Biochemist: This site on the Gll1955 protein from Gloeobacter is a largely helical surface where acidic side chains surround exposed leucines. How does a nanobody cover the greasy part while satisfying the nearby charges?

The target sequence is: MNAPPYSLAAKELANAEALQELIISLLVESLEEEQIDPEDIDLRQPLGSYGLSSVQALVLLGKLEKQVGFALSPTVLWNYPTIQALAGWLVEEIEAAAHRQEI

The starting nanobody is: QVQLVESGGGLVQAGGSLRLSCAASGFTGEIVTDYWYRQAPGKEREWVAAIRVKSGSTRYADSVKGRFTISRDNAKNTVYLQMNSLKPEDTAVYYCNVLYKSPSGLYSVYWGQGTQVTVSA

Backbone model:
């Protein structure tokens, strides 16, 4: 049995609590030398305020693309700069991608 | 393959207590966060509680704060939900759910099969 299609795996990630936690985990990994405590991350504060460089932001986006299985525009972090906004947008995009596969 | 098995559901009178368990098996990576959700008849599934594995920090939905406690036994990879002062409105199927990180670094979500909790007036 081959791995399931990306959209099926991504559909399980259409979960705001899980996506927020996933994004927190990725942010902490990106800022490892800063030793940010996940408990101190505010879902409503812009990601850039944690000192994320442009290179680190693109790496984070690349990891998110791998997780959800579809391309993400580099402008996504500009349009949805907080974890709360980004997770909310991702729920809708994952659900939309899953729906397209049903058709 | 990661499997989650809930247990501990049942019938209890209002004001009573139940303790749910969720045992995780078949994983080679890391459980990042454990969650409990519930779904009452005719309603959408709703988040109830979460615990971060590494820190032990907990979060609760407003409707259960002060009555429910999530905890984890890391040695057994088992998460618990202690439910006290139960109300008929707590009647639902309770599901455990995890955010899991594989050894390759990919995150995924797994759900248990659910366990029924019925609280009679």
């Amino acid at each position: 049995m081959n791995a399931p299609p990306y959209s099926l795996a991504a559909k399980e990630l259409a979960n705001a609590e899980a996506l927020q936690e996933l994004i927190i985990s990725l942010l902490v990994e990106s800022l490892e030398e800063e030793q940010i405590d996940p408990e101190d991350i505010d879902l409503r504060q812009p990601l850039g305020s944690y000192g994320l460089s442009s290179v680190q932001a693109l790496v984070l986006l690349g990891k998110l693309e791998k997780q959800v299985g579809f391309a993400l525009s580099p402008t996504v972090l500009w349009n949805y700069p907080t974890i709360q906004a980004l997770a909310g947008w991702l729920v809708e995009e994952i659900e939309a991608a899953a729906h397209r596969q049903e058709i | 393959q990661v499997q989650l098995v809930e247990s501990g559901g049942g019938l209890v009178q209002a004001g009573g207590s139940l303790r749910l368990s969720c045992a995780a098996s078949g994983f080679t990576g890391e459980i990042v966060t454990d969650y409990w959700y519930r779904q009452a008849p005719g309603k959408e599934r709703e988040w109830v509680a979460a615990i971060r594995v590494k820190s032990g920090s907990t979060r609760y939905a407003d409707s259960v704060k002060g009555r429910f406690t999530i905890s984890r036994d890391n040695a057994k990879n088992t998460v618990y939900l202690q439910m006290n002062s139960l109300k008929p409105e707590d009647t639902a199927v309770y599901y455990c759910n995890v955010l899991y990180k594989s050894p390759s670094g990919l995150y995924s979500v797994y759900w248990g099969q659910g366990t029924q909790v019925t609280v009679s007036a």

Structural biologist: Every structure and binding outcome here is a computed prediction, with no assay behind it. Numbering runs sequentially along each chain, without an antibody scheme. Initially, the binder's CDR1 and CDR2 face the target's Glu17, Glu21 and Glu39, while CDR3 reaches Leu22, Ser25, Glu29 and Gln67.

Biochemist: What does L99F/L106A/Y107G, all in CDR3, do?

Structural biologist: It is predicted to bind far worse than the start, with no reliable pose. The binder's Leu99 originally rests against the target's Glu21 and Leu22, and Leu106 against Lys66. Its Tyr107 covers Leu22, Ser25 and Gln67 and hydrogen-bonds to Glu29. Glycine removes that whole side chain, a plausible cause, though the three mutations cannot be separated.

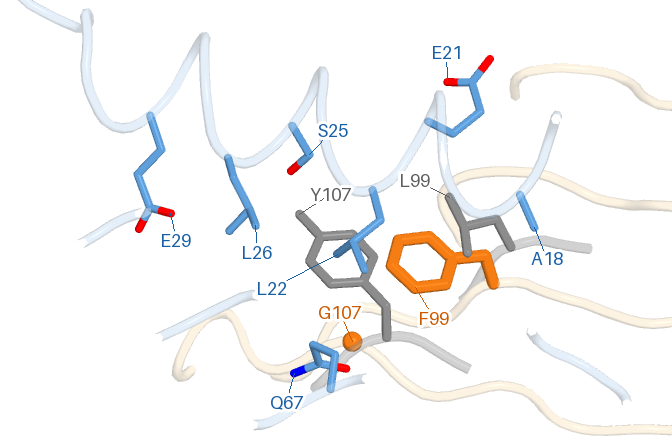
Y107G and L99F, with old side chains gray, new ones orange and target residues, including Glu21, Leu22 and Glu29, blue. In every panel, a dashed line is a polar contact in that particular model; only those that persist from model to model count as bonds in the text.

Biochemist: And N97Y/Y107V, in the same loop?

Structural biologist: Predicted binding is again much worse, and the placement uncertain. The binder's Asn97 only grazes the target's Asn15, so tyrosine might crowd that spot. Valine at 107 is hydrophobic, but probably too short to replace the ring.

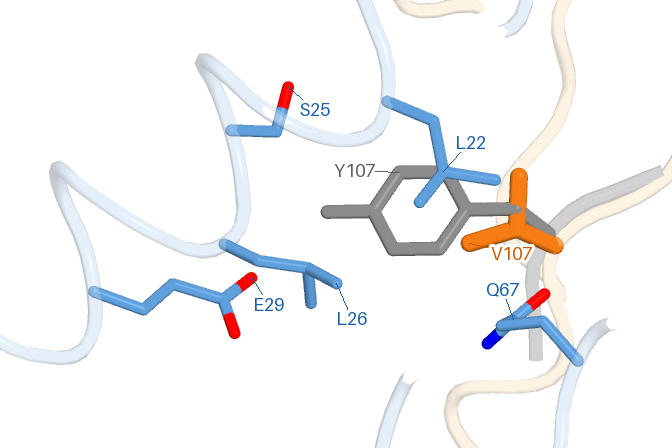
Y107V laid onto the earlier pose, beside target Leu22, Ser25 and Glu29.

Biochemist: How about S57N/Y107L/V109R?

Structural biologist: That too is predicted to bind far worse, without a dependable pose. In CDR2, Ser57 normally hydrogen-bonds to the target's Glu39, while Val109 in CDR3 leans on Glu12. Arginine might seem suited to that acid, but any benefit is hidden in a variant that also loses the binder's Tyr107.

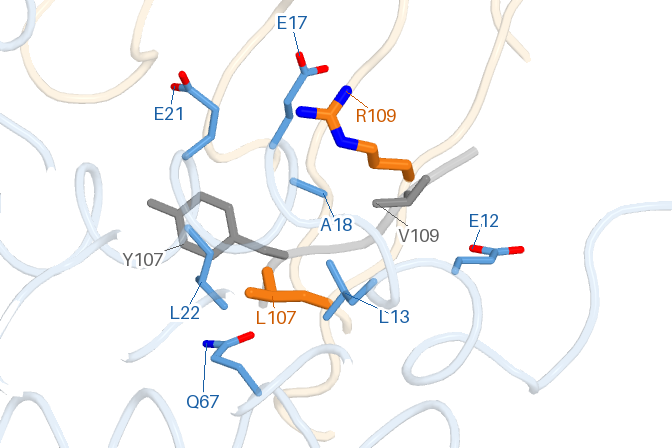
Y107L and V109R, with target Glu12, Leu13, Leu22 and Gln67.

Biochemist: What happens with Y35W/L106I, in CDR1 and CDR3?

Structural biologist: This pair is predicted to bind better and becomes the running best. The binder's Tyr35 touches the target's Glu17 and hydrogen-bonds to its backbone. Tryptophan gives up that bond but spreads across Glu17, Ala18 and Glu21. Meanwhile, Ile106 loses leucine's contact with target Lys66 and only brushes Gln67. The broader ring is the likelier contributor, since even glutamates offer methylene groups to pack against.

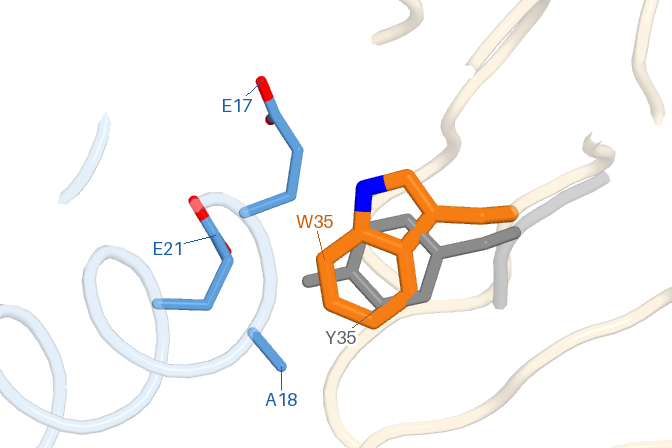
Y35W, with target Glu17, Ala18 and Glu21.

Biochemist: With those carried forward, what does S55T/G105E do?

Structural biologist: Predicted binding is essentially unchanged, so the running best stays. In CDR2, Thr55 preserves serine's hydrogen bond to the target's Glu39. In CDR3, Glu105 makes a backbone hydrogen bond to target Gln67, which glycine only skims, but brings negative charge near Glu29. The binder's Tyr107 also switches its hydrogen bond from Glu29 to Ser25. Gains and costs may cancel.

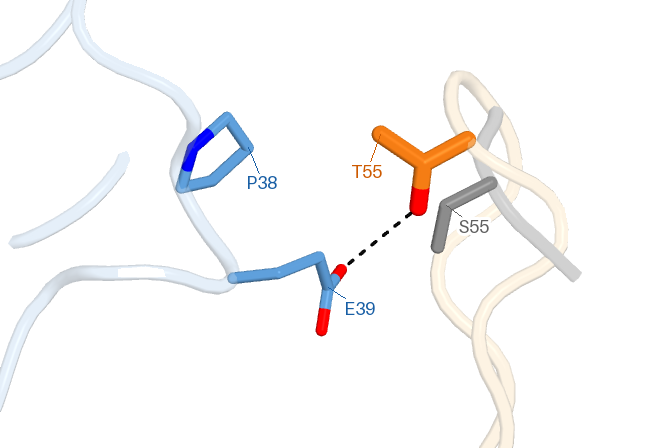
S55T, with target Pro38 and Glu39.

Biochemist: And S55K/L99V?

Structural biologist: The prediction is far worse binding, with no trustworthy pose. Lysine complements the target's Glu39 in charge, but may fit poorly where a short hydroxyl makes the bond. Valine shortens the side chain that meets target Glu21 and Leu22. Either could be responsible.

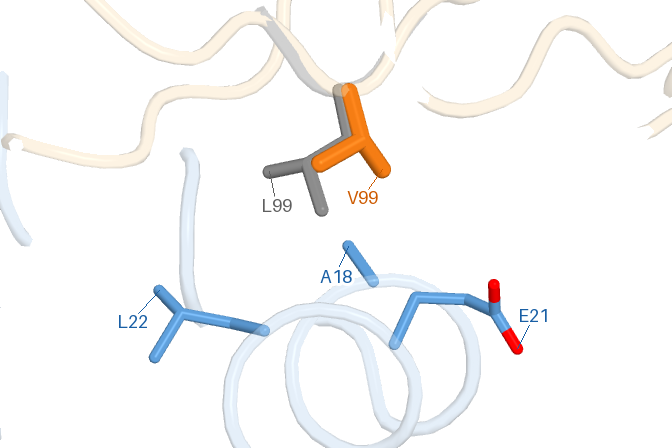
L99V laid onto the earlier pose, near target Ala18, Glu21 and Leu22.

Biochemist: What about S57Y/Y107I?

Structural biologist: It is expected to bind much worse, and finds no convincing placement. A bulky ring replaces the small serine beside the target's Glu39, while isoleucine replaces the ring over Leu22. Valine, leucine and isoleucine at binder position 107 have now all fared badly, always alongside other mutations, which suggests that hydrophobicity alone is insufficient there.

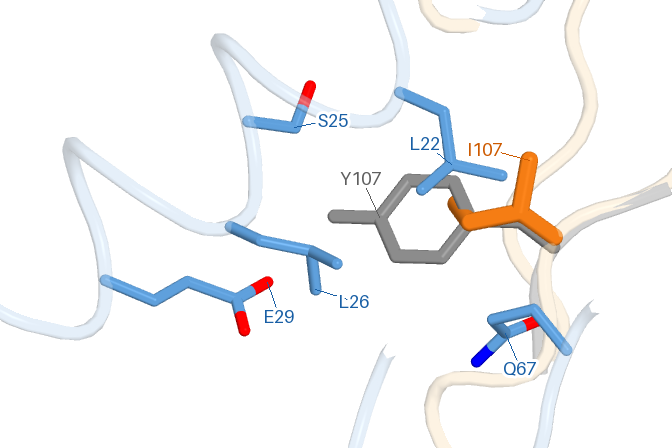
Y107I laid onto the earlier pose, near target Leu22, Ser25 and Gln67.

Biochemist: How does S55N/L99F fare?

Structural biologist: Far worse in predicted binding, although this time there is a pose to inspect. The binder's Asn55 hydrogen-bonds to the target's Asp37 instead of Glu39, and Phe99 touches Glu21 and Leu22 just as leucine does. Losing the Glu39 bond or accommodating the larger ring could hurt, but the contacts hardly explain so large a drop.

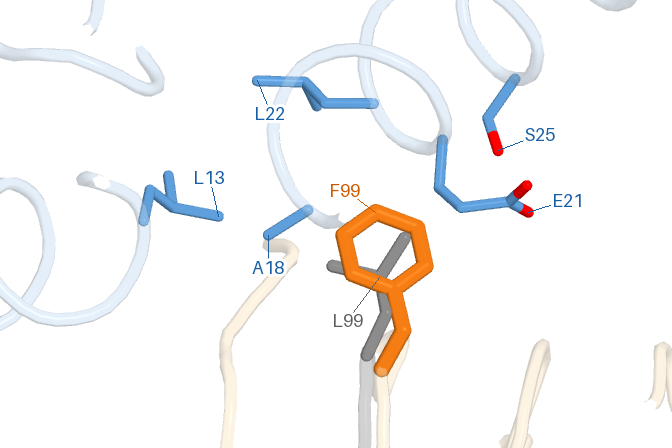
L99F, with target Ala18, Glu21 and Leu22.

Biochemist: What comes of R52K/S57D/V109I?

Structural biologist: This variant is predicted to bind far worse, leaving its pose unresolved. Arg52 in CDR2 forms salt bridges with both Glu21 and Glu39 of the target. Lysine keeps the charge but lacks the broad guanidinium group, and Asp57 would put an acid beside Glu39. Both look more disruptive than the extra carbon at binder position 109.

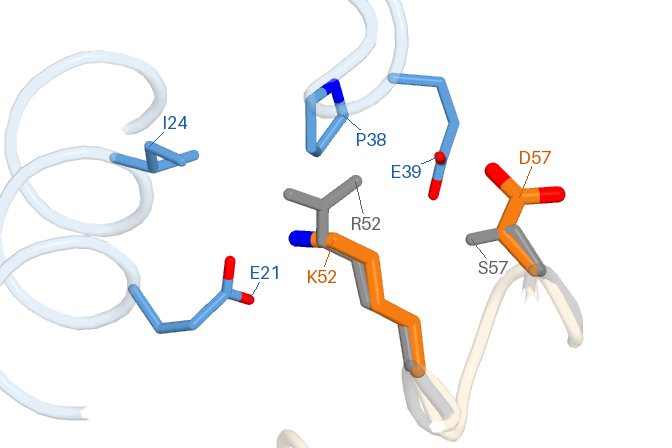
R52K and S57D laid onto the earlier pose, near target Glu21 and Glu39.

Biochemist: And T33E/W35K/S57K, across CDR1 and CDR2?

Structural biologist: Much worse binding is predicted, with no secure pose. The binder's Thr33 hydrogen-bonds to the target's Glu21, which a glutamate would probably repel. The lysines add complementary charge, but sacrifice the tryptophan's broad packing and the serine's bond to target Glu39.

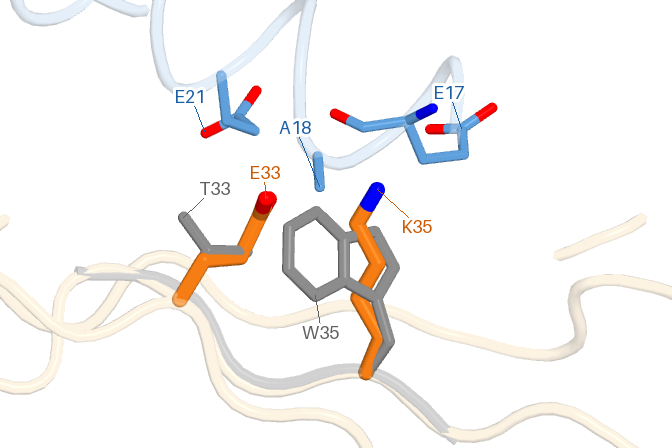
W35K and T33E laid onto the earlier pose, near target Glu17, Ala18 and Glu21.

Biochemist: What does W35Y/Y107F give?

Structural biologist: It is predicted to bind worse, a smaller setback that retains a pose. The binder's Tyr35 recovers its hydrogen bond to the backbone of target Glu17 but loses Ala18 and Glu21. Phe107 keeps the packing and the backbone bond to target Gln67, adds Leu26, and lacks the hydroxyl for Glu29. An aromatic ring thus seems sufficient to hold the arrangement, while the decline could come from either mutation.

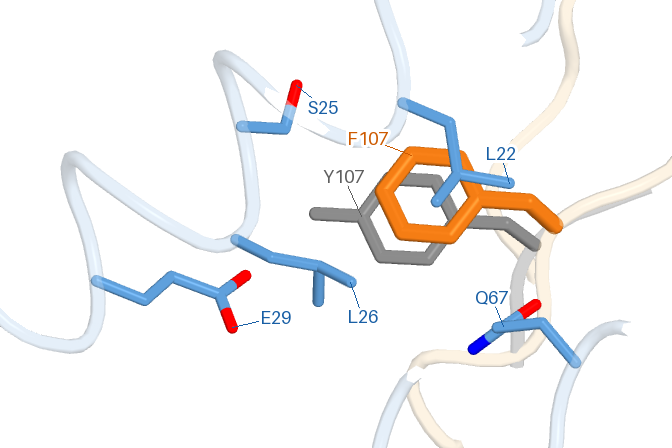
Y107F, with target Leu22, Leu26, Glu29 and Gln67.

Biochemist: What about V32P/R52I/S57Q?

Structural biologist: Predicted binding falls far below the running best, and no pose is credible. Isoleucine cannot make the binder's Arg52 salt bridges to target Glu21 and Glu39. Proline may also reshape CDR1, where Val32 just skims target Ser25, and glutamine lengthens the side chain facing Glu39.

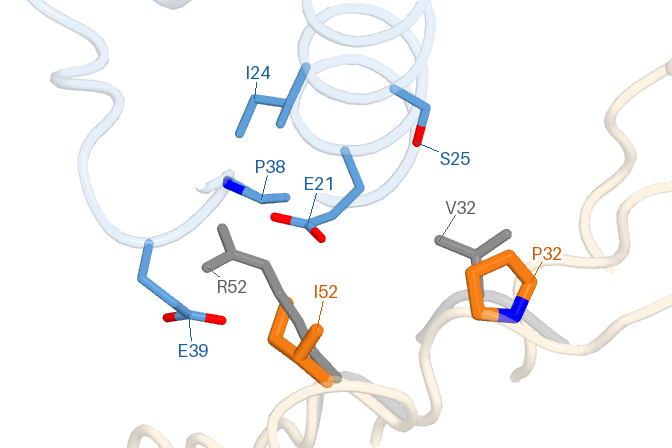
R52I and V32P laid onto the earlier pose, near target Glu21, Ser25 and Glu39.

Biochemist: And T33D/S57A?

Structural biologist: It is also predicted to bind much worse, with its position uncertain. The binder loses two hydroxyls that bond to the target's Glu21 and Glu39. Aspartate additionally sets a negative charge against Glu21, so repulsion is a reasonable suspect, as with T33E.

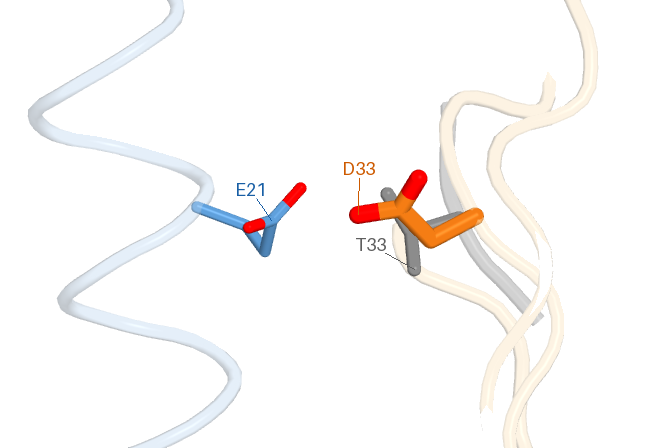
T33D laid onto the earlier pose, beside target Glu21.

Biochemist: How does S57G/K101Y turn out?

Structural biologist: Better binding is predicted, making this the new running best. Yet the binder's Gly57 gives up the hydrogen bond to target Glu39, and Tyr101 in CDR3 trades lysine's salt bridge with Glu29 for no stable contact. The binder's Arg52 gains packing against target Pro38, while Arg59 loses its bridge to Glu17. Glycine might let CDR2 settle differently, but the contacts do not really explain the gain. The Ser57 hydrogen bond is evidently dispensable here.

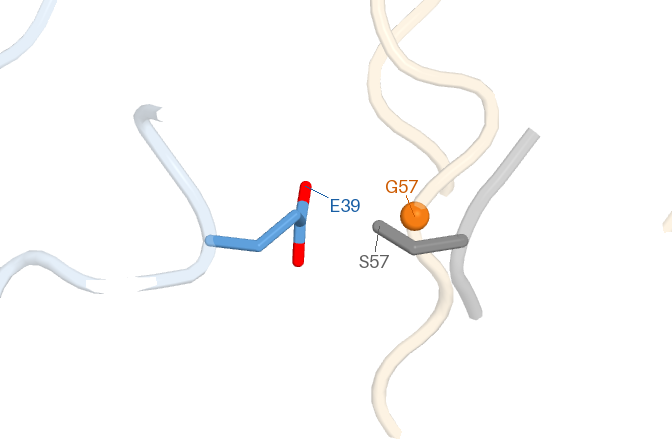
S57G, beside target Glu39.

Biochemist: On that background, what does R59T/Y107R do?

Structural biologist: It is predicted to bind far worse, without a reliable pose. Threonine removes the salt bridge that Arg59, in CDR2, now makes to the target's Glu21. Arginine at 107 puts a charge where the ring covers target Leu22, probably a poor exchange even on an acidic surface.

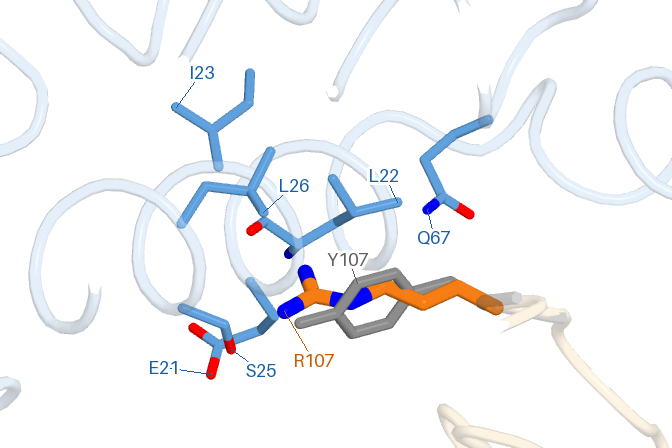
Y107R laid onto the earlier pose, near target Leu22, Ser25 and Leu26.

Biochemist: And K54R/Y101K/S108Y?

Structural biologist: This combination is predicted to bind better and takes over as the running best. The binder's Lys101 restores the salt bridge to target Glu29, and Tyr108 in CDR3 reaches Ala9, where serine has no steady contact. Neither lysine nor arginine at 54 in CDR2 holds on to the target. Elsewhere, the binder's Tyr107 gains a hydrogen bond to Ser25 and Val109 gains Leu13, while its Trp47 and Gly105 each lose a contact. The restored charge pair and wider packing plausibly share the credit.

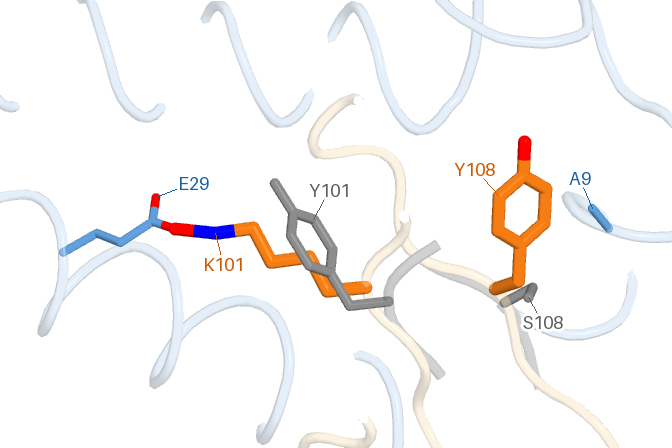
Y101K and S108Y, with target Ala9 and Glu29.

Biochemist: Which design is best overall?

Structural biologist: That last one, carrying Y35W/K54R/S57G/L106I/S108Y relative to the start. It is predicted to bind far better than the starting nanobody, with a confidently modelled interface.

Its sequence is: QVQLVESGGGLVQAGGSLRLSCAASGFTGEIVTDWWYRQAPGKEREWVAAIRVRSGGTRYADSVKGRFTISRDNAKNTVYLQMNSLKPEDTAVYYCNVLYKSPSGIYYVYWGQGTQVTVSA

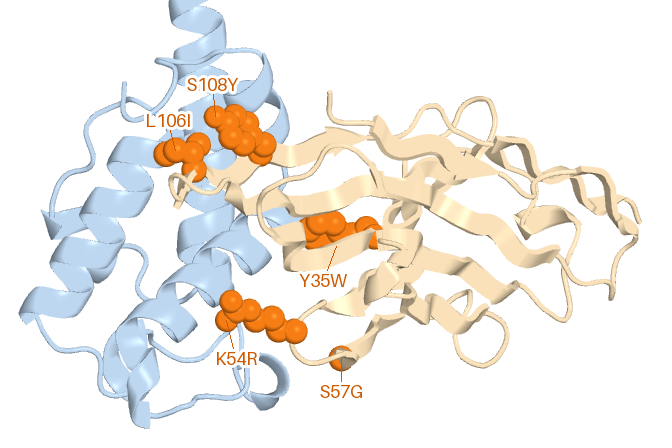
The whole final complex, with the target pale blue, the binder pale orange and side chains that differ from the start as orange spheres.

Biochemist: So what does this target want from a binder?

Structural biologist: The predictions favor aromatic packing flanked by well-placed positive charges and hydroxyls, although no mutation appears alone. For packing, they favor the binder's Tyr107 over the target's Leu22, Ser25, Leu26 and Gln67, Trp35 across Glu17, Ala18 and Glu21, and Leu99 against Glu21 and Leu22. At the edge, the binder's Tyr108 and Val109 cover Ala9, Glu12 and Leu13.

The target's acids pair with the binder's Arg52 at Glu21 and Glu39, Arg59 at Glu17 and Glu21, and Lys101 at Glu29. Small hydroxyl side chains suit binder positions 33 and 55, and glycine suits 57. The predictions argue against nonaromatic residues at 107, acids at 33, replacing Arg52, resizing Leu99, and adding positive charge at the expense of a packed ring.